Student: The target is a DUF7770 domain-containing protein: MLYVIHDTSFDIVAELMAITTIYDKNLNAADKNRFISKIVVTASSTVSTTIDGNYYHWRIYLRLSQSDISNSSSKSVILDMIPTNPPTSTLMITSNAYASSNSPAKIEFDIFPAKPLTVGQVIDLFIEKGMHRYTFDATGSGCLFWIMTGIHHLHEANLIEAGAPNKFHTFHMAQANLHPERHPLPLRKGTFY

The starting minibinder is: MDFDFFLADDDDFDEFSFLLTPEEREIFKKALKKLKAKDDIETRKQLNKLYIKIAKKLQEMRR

Folding the sequences together gives this model.
């Protein structure tokens, strides 16, 4: 055997999880070429049948520019990492009829592109950086860490305003101080694989 | 499938209702209204059943 032993089972698992971890069947193809006017990071409520906490679930809305000429009526594209089959998760990518969250109790944080930025460019960067390969922690938590990691990648690629990661961290800490029952600290983290 | 937290907001209806039948969508809408009016365990259980169904459909339909 000439091999340095690579963990072939790890490679197969990583490949299978990449194949099965994205749901984009409700992404309109026309929306991939549309420009983003702003990125809206949004928190909305969850519930539990077993735990008293009402933690937030965080999503990214890519708000579509109104100046685009397009035959699509979509106003945003949602990037949403959700737990669907532990240890695996699903990166859901969805064309959306609304510009942002319709939740009356939502929390939103706006991030502006630093340069012309399309939906497809964000999706391609996220796939390149492995944002679709994520497992939540043992409690089913970790969506905020996923969001922060996505913002980090966008910033490192010079696609968003330079202060965005620090401004978002400050924003989150302020929210956690106001609503500690909805924002677990220390930050719960999943794992990229 | 054992999740601590699950879908309970209008954003979840907007994002996931296409995975449900028209009958299930009406149940989802009514459950969200009931939860907003009075948060109770029976309504949470009803929403949990819908979330489990959504999660299973996502697993079947990915790629």
């Amino acid at each position: 055997m000439l091999y340095v032993i690579h963990d072939t089972s790890f490679d197969i698992v990583a490949e299978l999880m990449a194949i099965t971890t994205i749901y984009d069947k409700n992404l309109n193809a026309a929306d991939k070429n549309r420009f983003i006017s702003k990125i809206v990071v949004t928190a909305s409520s969850t519930v539990s049948t077993t735990i008293d906490g009402n933690y937030y679930h965080w999503r990214i809305y890519l708000r579509l520019s109104q100046s685009d000429i397009s035959n699509s009526s979509s106003k945003s594209v949602i990037l949403d990492m959700i737990p669907t089959n532990p240890p695996t998760s699903t990166l859901m990518i969805t064309s959306n009829a609304y510009a942002s969250s319709n939740s009356p109790a939502k929390i939103e944080f706006d991030i502006f592109p630093a340069k012309p930025l399309t939906v497809g460019q964000v999706i391609d960067l996220f796939i390149e950086k492995g944002m679709h390969r994520y497992t939540f922690d043992a409690t089913g938590s970790g969506c905020l860490f996923w969001i922060m990691t996505g913002i980090h990648h966008l910033h490192e690629a010079n696609l968003i305003e330079a202060g965005a990661p620090n401004k978002f961290h400050t924003f989150h800490m302020a929210q956690a101080n106001l609503h500690p029952e909805r924002h677990p600290l220390p930050l719960r983290k999943g794992t990229f694989y | 499938m054992d999740f601590d937290f699950f879908l309970a907001d209008d954003d979840d209806f907007d994002e996931f209702s296409f995975l449900l039948t028209p009958e299930e969508r009406e149940i989802f809408k009514k459950a969200l209204k009931k939860l907003k009016a009075k948060d109770d365990i029976e309504t949470r259980k009803q929403l949990n059943k819908l979330y489990i169904k959504i999660a299973k459909k996502l697993q079947e339909m990915r790629r």

Tutor: All structures and outcomes here come from computed predictions rather than measurements.

Student: The binder's Phe3 rests against target Pro83, Thr84 and Pro86. What happens to affinity with histidine in its place?

Tutor: Predicted affinity falls, so the starting design remains the incumbent. Histidine keeps only Pro86, and binder Asp4 and Phe5 lose their hold on target Ser48. The smaller, more polar ring probably suits this proline-rich patch less well.

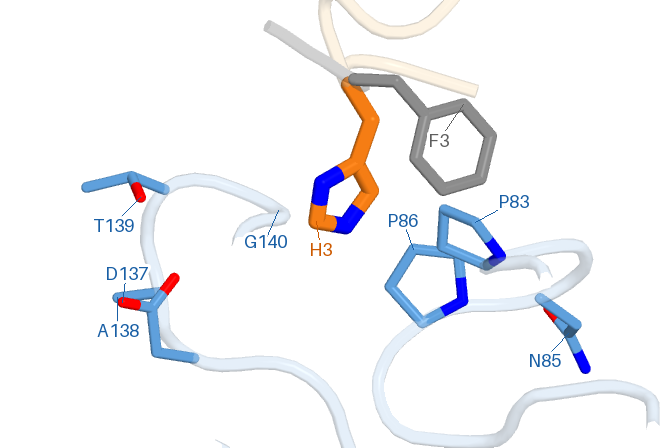
Histidine (orange) in place of binder Phe3 (gray), with target residues including Pro83 and Pro86 in blue. Here and below, any dashes link polar atoms that lie close in one sampled model; the discussion ignores those that don't recur across predictions.

Student: Binder Phe18 touches target Tyr23, Asn26 and Met92. Does leucine in its place strengthen, weaken or preserve binding?

Tutor: It weakens binding greatly, by this estimate. No reliable bound arrangement emerges, so there are no new contacts to read. Leucine is also hydrophobic, which suggests that the site needs the broad face of an aromatic ring.

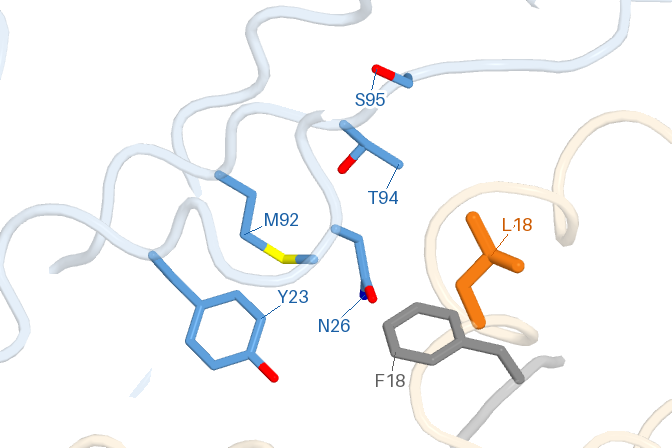
Leucine in place of binder Phe18, with target Tyr23, Asn26 and Met92.

Student: Binder Met61 lies against target Tyr23. Is glutamate in its place a gain-of-affinity swap?

Tutor: Yes, predicted affinity improves, and this becomes the incumbent. Glu61 hydrogen-bonds to target Tyr23, lies against both Tyr23 and Lys25, and bonds to Lys25 through its own backbone. Farther off, binder Phe5 moves onto target His57, Ile82 and Pro83. Glutamate plausibly keeps methionine's reach while adding an acceptor for the tyrosine hydroxyl.

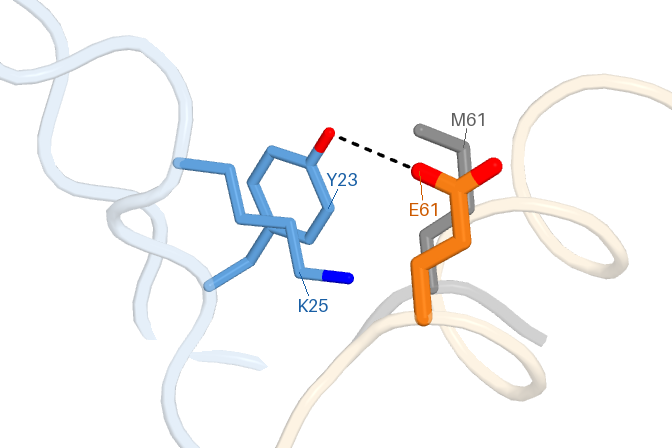
Glutamate in place of binder Met61, with target Tyr23 and Lys25.

Student: Binder Glu15 forms a salt bridge with target Arg59, but also sits against the like-charged Asp80. What does proline in its place do to affinity?

Tutor: Computed affinity falls sharply, and the binder cannot be placed with confidence. Proline removes the charge that pairs with Arg59 and lacks the backbone hydrogen a helix relies on. Either loss could be responsible, since this position is in the binder's first helix.

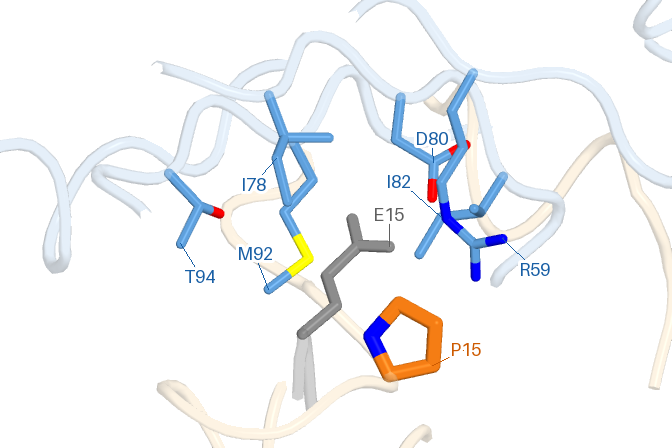
Proline in place of binder Glu15, overlaid on the earlier design's pose, with target Arg59, Ile78 and Asp80.

Student: Binder Asp12 also makes a salt bridge to target Arg59. What is your best estimate for glutamine in its place?

Tutor: Binding is predicted to weaken. Glutamine only grazes Arg59, and the binder's opening loop rearranges, with Phe6 leaving target Val47 and Ser48. A neutral amide is probably a poor substitute for a carboxylate beside arginine.

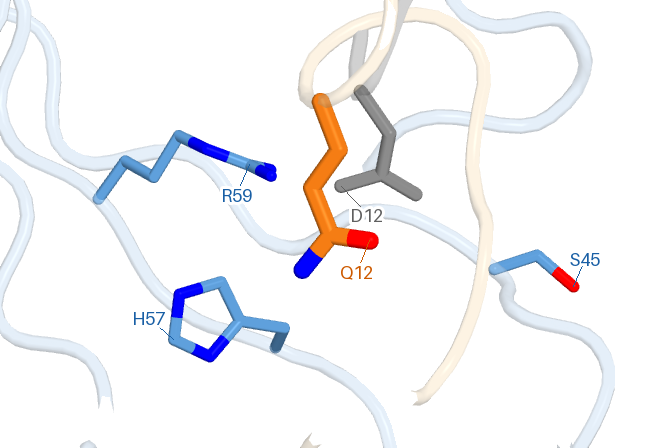
Glutamine in place of binder Asp12, with target Ser45, His57 and Arg59.

Student: Binder Asp9 hydrogen-bonds to target Ser103 and the backbone of Ser45. Does methionine in its place gain affinity?

Tutor: No, it greatly reduces predicted affinity. Methionine lies along target Ser45, Thr46 and Val47, pairing backbones with Ser45, and the binder shifts position. The short carboxylate seems to fix this loop through hydrogen bonds that a greasy side chain cannot replace.

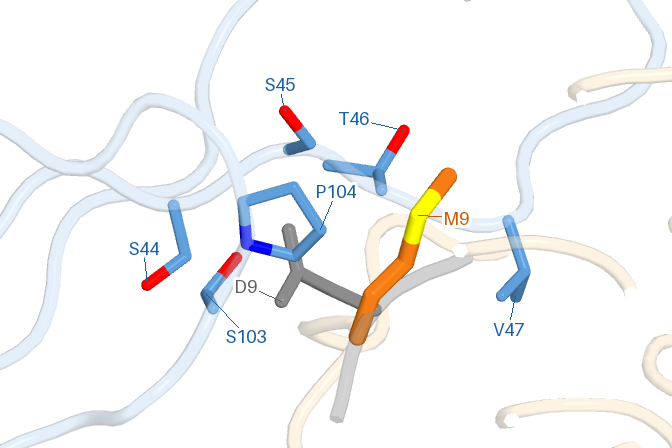
Methionine in place of binder Asp9, with target Ser45, Thr46, Val47 and Ser103.

Student: Leu58, in the binder's third helix, nestles among target Tyr23, Thr84 and Met92. What happens with isoleucine in its place?

Tutor: Modelled affinity rises, and the swap joins Glu61 in the incumbent. Isoleucine keeps those partners and adds target Thr90, while binder Gln59 gains hydrogen bonding to target Thr20. Branching closer to the backbone may fit this surface better without sacrificing hydrophobicity.

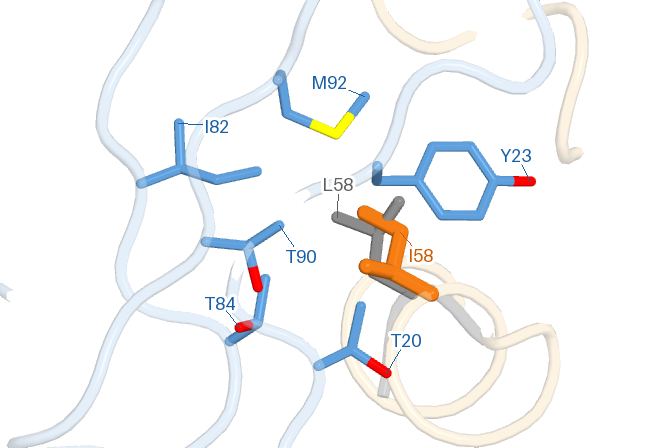
Isoleucine in place of binder Leu58, with target Tyr23, Thr84, Thr90 and Met92.

Student: Binder Phe16 presses on target Ile82 and Met92. Would asparagine in its place strengthen, weaken or preserve binding?

Tutor: It weakens binding severely, by this estimate, leaving no trustworthy picture of the complex. Both target side chains are nonpolar, and a small polar residue presumably cannot cover them as the phenyl ring does.

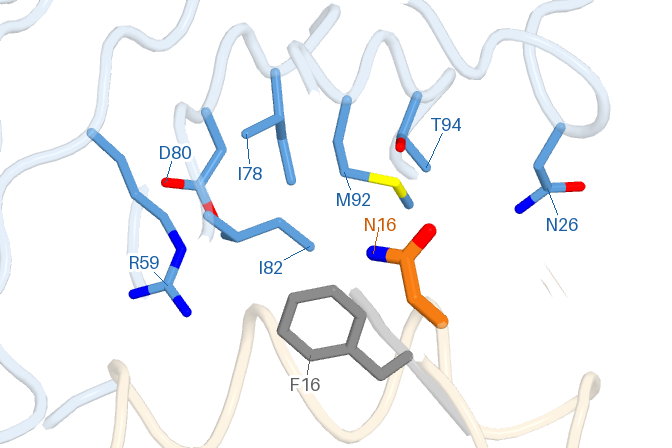
Asparagine in place of binder Phe16, overlaid on the earlier design's pose, with target Ile82 and Met92.

Student: Binder Met1 now touches target Pro87, Ala138 and Gly140. Is histidine in its place a gain?

Tutor: No, predicted affinity is about unchanged, and the incumbent keeps methionine. Histidine trades that packing for a hydrogen bond to the Ala138 backbone, and binder Glu61 gains a salt bridge to target Lys25. The chain's tip may be too mobile for its contacts to matter much.

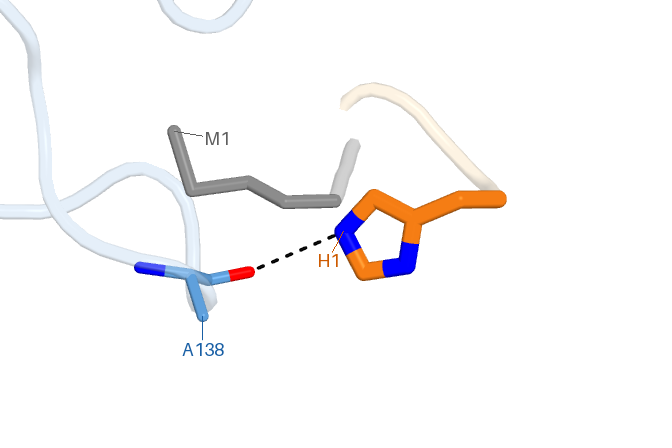
Histidine in place of binder Met1, with the old binder overlaid on the new pose beside target Ala138.

Student: Binder Asp14 leans on target Tyr98 and hydrogen-bonds to Asn102. How does affinity respond to valine in its place?

Tutor: It drops steeply in the prediction, and no dependable binding position is found. Valine may be too nonpolar for a spot beside the Asn102 amide, though there are no new contacts to confirm that.

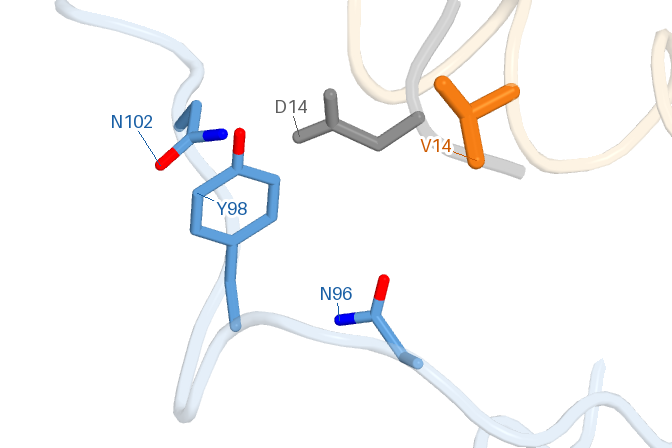
Valine in place of binder Asp14, with target Asn96, Tyr98 and Asn102.

Student: And your estimate for threonine in place of that same Asp14, beside target Tyr98 and Asn102?

Tutor: It roughly preserves binding, by this estimate, and Asp14 stays. Threonine still touches Tyr98 but lacks the Asn102 bond, so neither that bond nor the charge looks essential. Since threonine is shaped like valine but carries a hydroxyl, polarity is the likelier requirement.

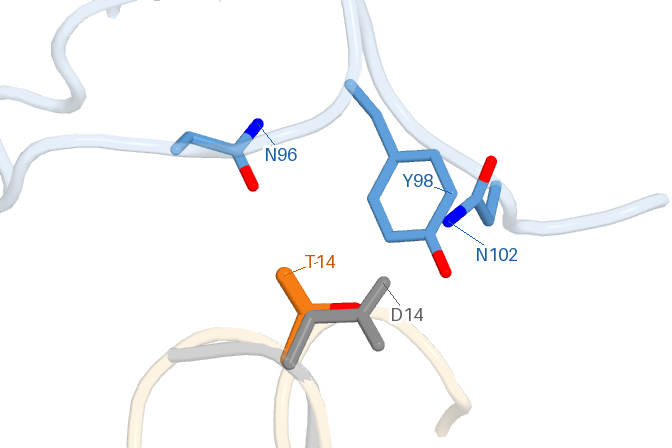
Threonine in place of binder Asp14, with target Asn96, Tyr98 and Asn102.

Student: Binder Asp4 only brushes target Val47, Ser48 and Thr50. Is proline in its place a gain-of-affinity swap?

Tutor: Yes, computed affinity improves, and Pro4 enters the incumbent. Its ring settles against target Val47 and Pro83. Binder Phe5 gains a backbone pairing with target Ser48, and binder Ile41 and Lys45 reach target Ile51. Proline probably stiffens the loop while offering a nonpolar surface to nonpolar neighbours.

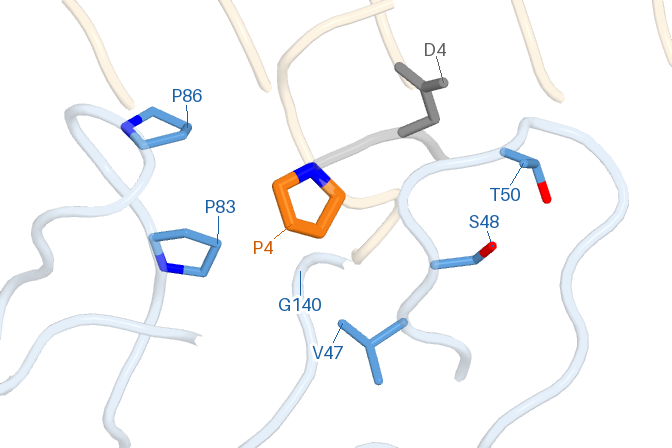
Proline in place of binder Asp4, with target Val47, Ser48, Thr50 and Pro83.

Student: Binder Phe5 now contacts target Thr46 and Ile51, and pairs backbones with Val47 and Ser48. What happens with asparagine in its place?

Tutor: Predicted affinity holds about steady, so the incumbent stands. Asparagine gives up the ring's contacts but keeps the backbone pairing with Ser48, and its side chain also bonds to that backbone. This position may work mainly through its main chain, or the new bond may offset the lost packing.

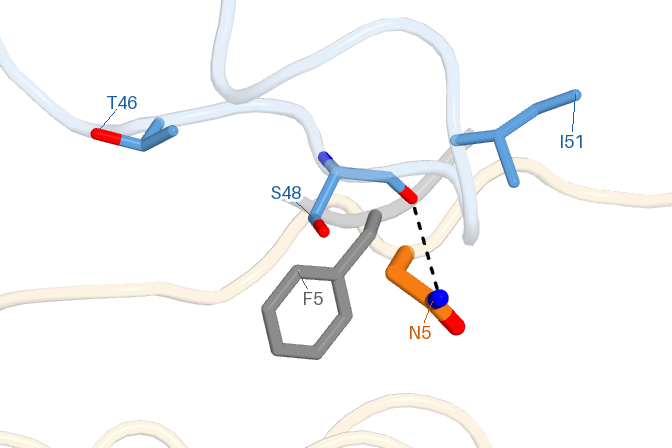
Asparagine in place of binder Phe5, with target Thr46, Ser48 and Ile51.

Student: Binder Phe18 currently rests on target Tyr23 and Asn26. Does tyrosine in its place strengthen, weaken or preserve binding?

Tutor: It more or less preserves it, by this estimate, and phenylalanine stays. Tyrosine touches the same residues. Set beside the leucine trial, this suggests that the aromatic ring matters and the added hydroxyl makes little difference.

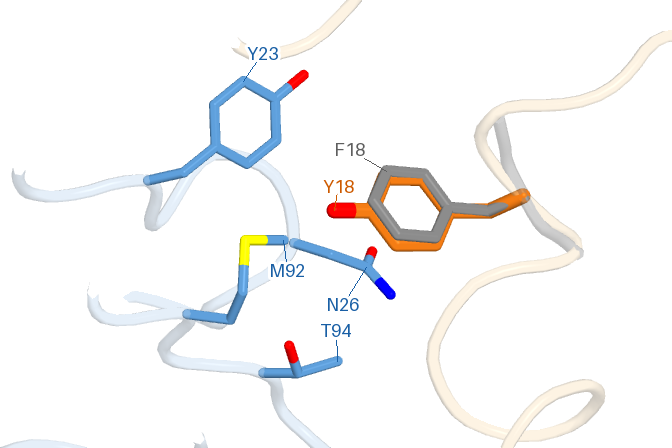
Tyrosine in place of binder Phe18, with target Tyr23, Asn26 and Met92.

Student: Binder Ala55 sits against target Thr84. Does tyrosine in its place improve affinity?

Tutor: No, it reduces modelled affinity. Tyrosine reaches target Pro83 as well as Thr84, but the binder shifts, separating its Pro4 from Pro83 and its Phe6 from target His57. There is probably too little room for a large ring without disturbing contacts elsewhere.

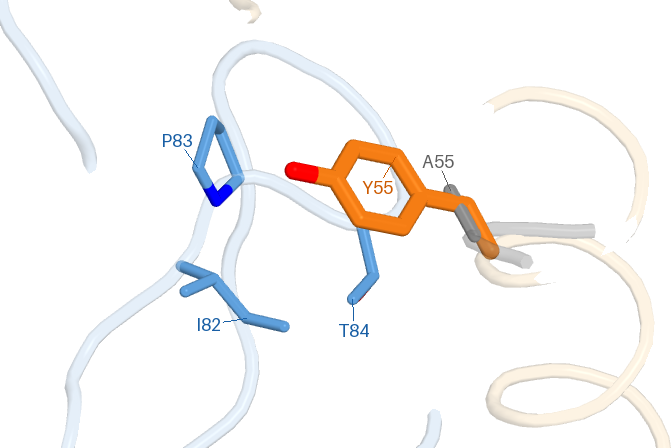
Tyrosine in place of binder Ala55, with target Ile82, Pro83 and Thr84.

Student: What happens with aspartate in place of binder Phe16, the ring against target Ile82 and Met92?

Tutor: Expected affinity falls a long way, with no convincing placement of the binder. As with asparagine, the loss of hydrophobic cover is the likely cause, and a negative charge near target Asp80 could add to the cost.

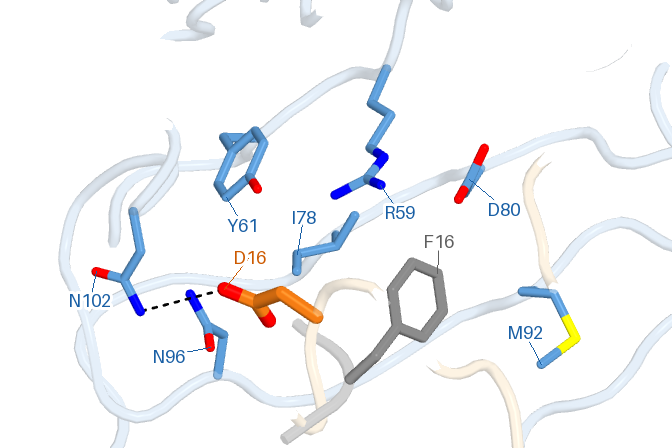
Aspartate in place of binder Phe16, with target Arg59, Asp80 and Met92.

Student: Binder Asp11 hydrogen-bonds to target Ser44 and Ser101, and to the backbone of Asn102 and Ser103. What is your estimate for asparagine in its place?

Tutor: Predicted binding weakens greatly. Asparagine merely touches Asn102, and those hydrogen bonds disappear. Although similar in size, it loses the charge and exchanges an acceptor oxygen for a donor group, which probably conflicts with a site lined with hydroxyls and backbone donors.

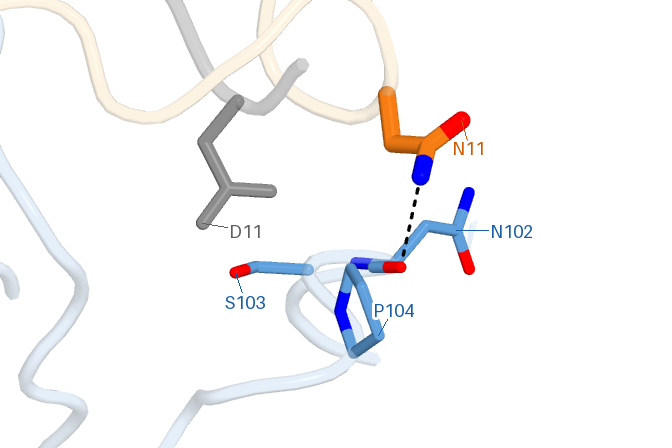
Asparagine in place of binder Asp11, with the old binder overlaid on the new pose beside target Asn102, Ser103 and Pro104.

Student: Binder Arg44 lies along target Ile51 and Asp52, hydrogen-bonding to Asn54 and the backbone of Ile51 and Gly53. Is glutamate in its place a gain?

Tutor: No, it lowers computed affinity. Glutamate finds no lasting contact with the target, and binder Ile41 and Lys45 let go of Ile51. It cannot donate hydrogen bonds to backbone carbonyls as arginine can, and Asp52 may repel it.

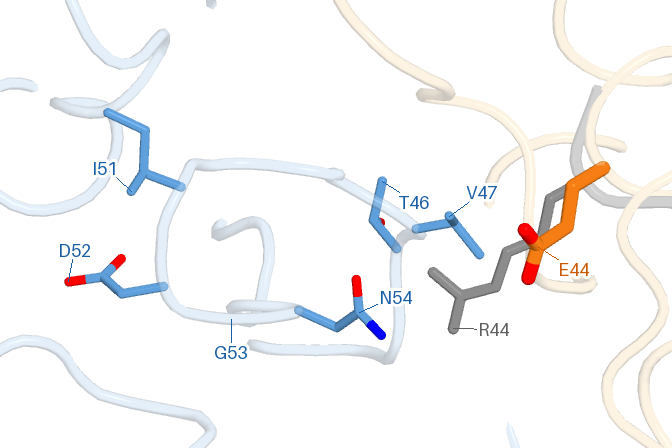
Glutamate in place of binder Arg44, with target Ile51, Asp52, Gly53 and Asn54.

Student: Which design comes out best overall?

Tutor: The incumbent with proline in place of Asp4, isoleucine in place of Leu58 and glutamate in place of Met61. It is predicted to bind far better than the start, and its interface is modelled with confidence.

Its sequence is: MDFPFFLADDDDFDEFSFLLTPEEREIFKKALKKLKAKDDIETRKQLNKLYIKIAKKIQEERR

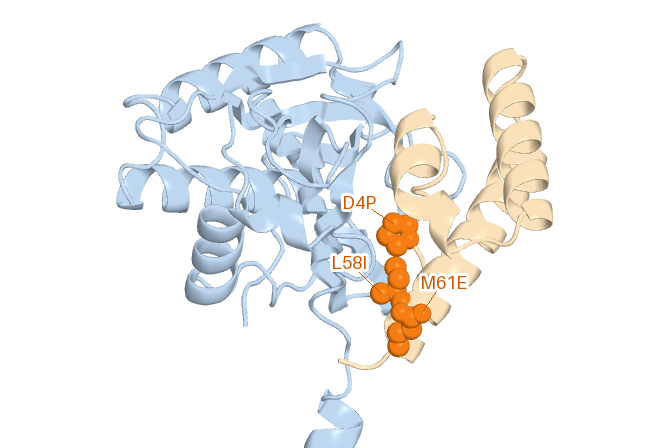
The whole final complex, with the target pale blue, the binder pale orange, and binder Pro4, Ile58 and Glu61 as orange spheres.

Student: So what does this target want from a binder?

Tutor: The predictions favor a set of acidic side chains in and just before the binder's first helix. Asp9 and Asp11 hydrogen-bond around target Ser44, Ser45 and Ser101 to Ser103, while Asp12 and Glu15 pair with target Arg59. Alongside these, they favor a large hydrophobic residue at binder position 16 against target Ile82 and Met92, an aromatic ring at 18 against target Tyr23, and a polar residue at 14.

In the third helix, they favor arginine at 44 for the target's Ile51 to Asn54 loop, something small at 55, isoleucine at 58, and glutamate at 61 beside target Tyr23 and Lys25. The opening loop does best with phenylalanine at 3 and proline at 4 near target Pro83, while positions 1 and 5 tolerate the polar swaps tried.

They disfavor neutralizing the acids at binder positions 9, 11 and 12, even with an amide at 11 or 12. They also argue against valine at 14, proline at 15, small polar residues at 16, losing the ring at 18, reversing the charge at 44 and adding bulk at 55.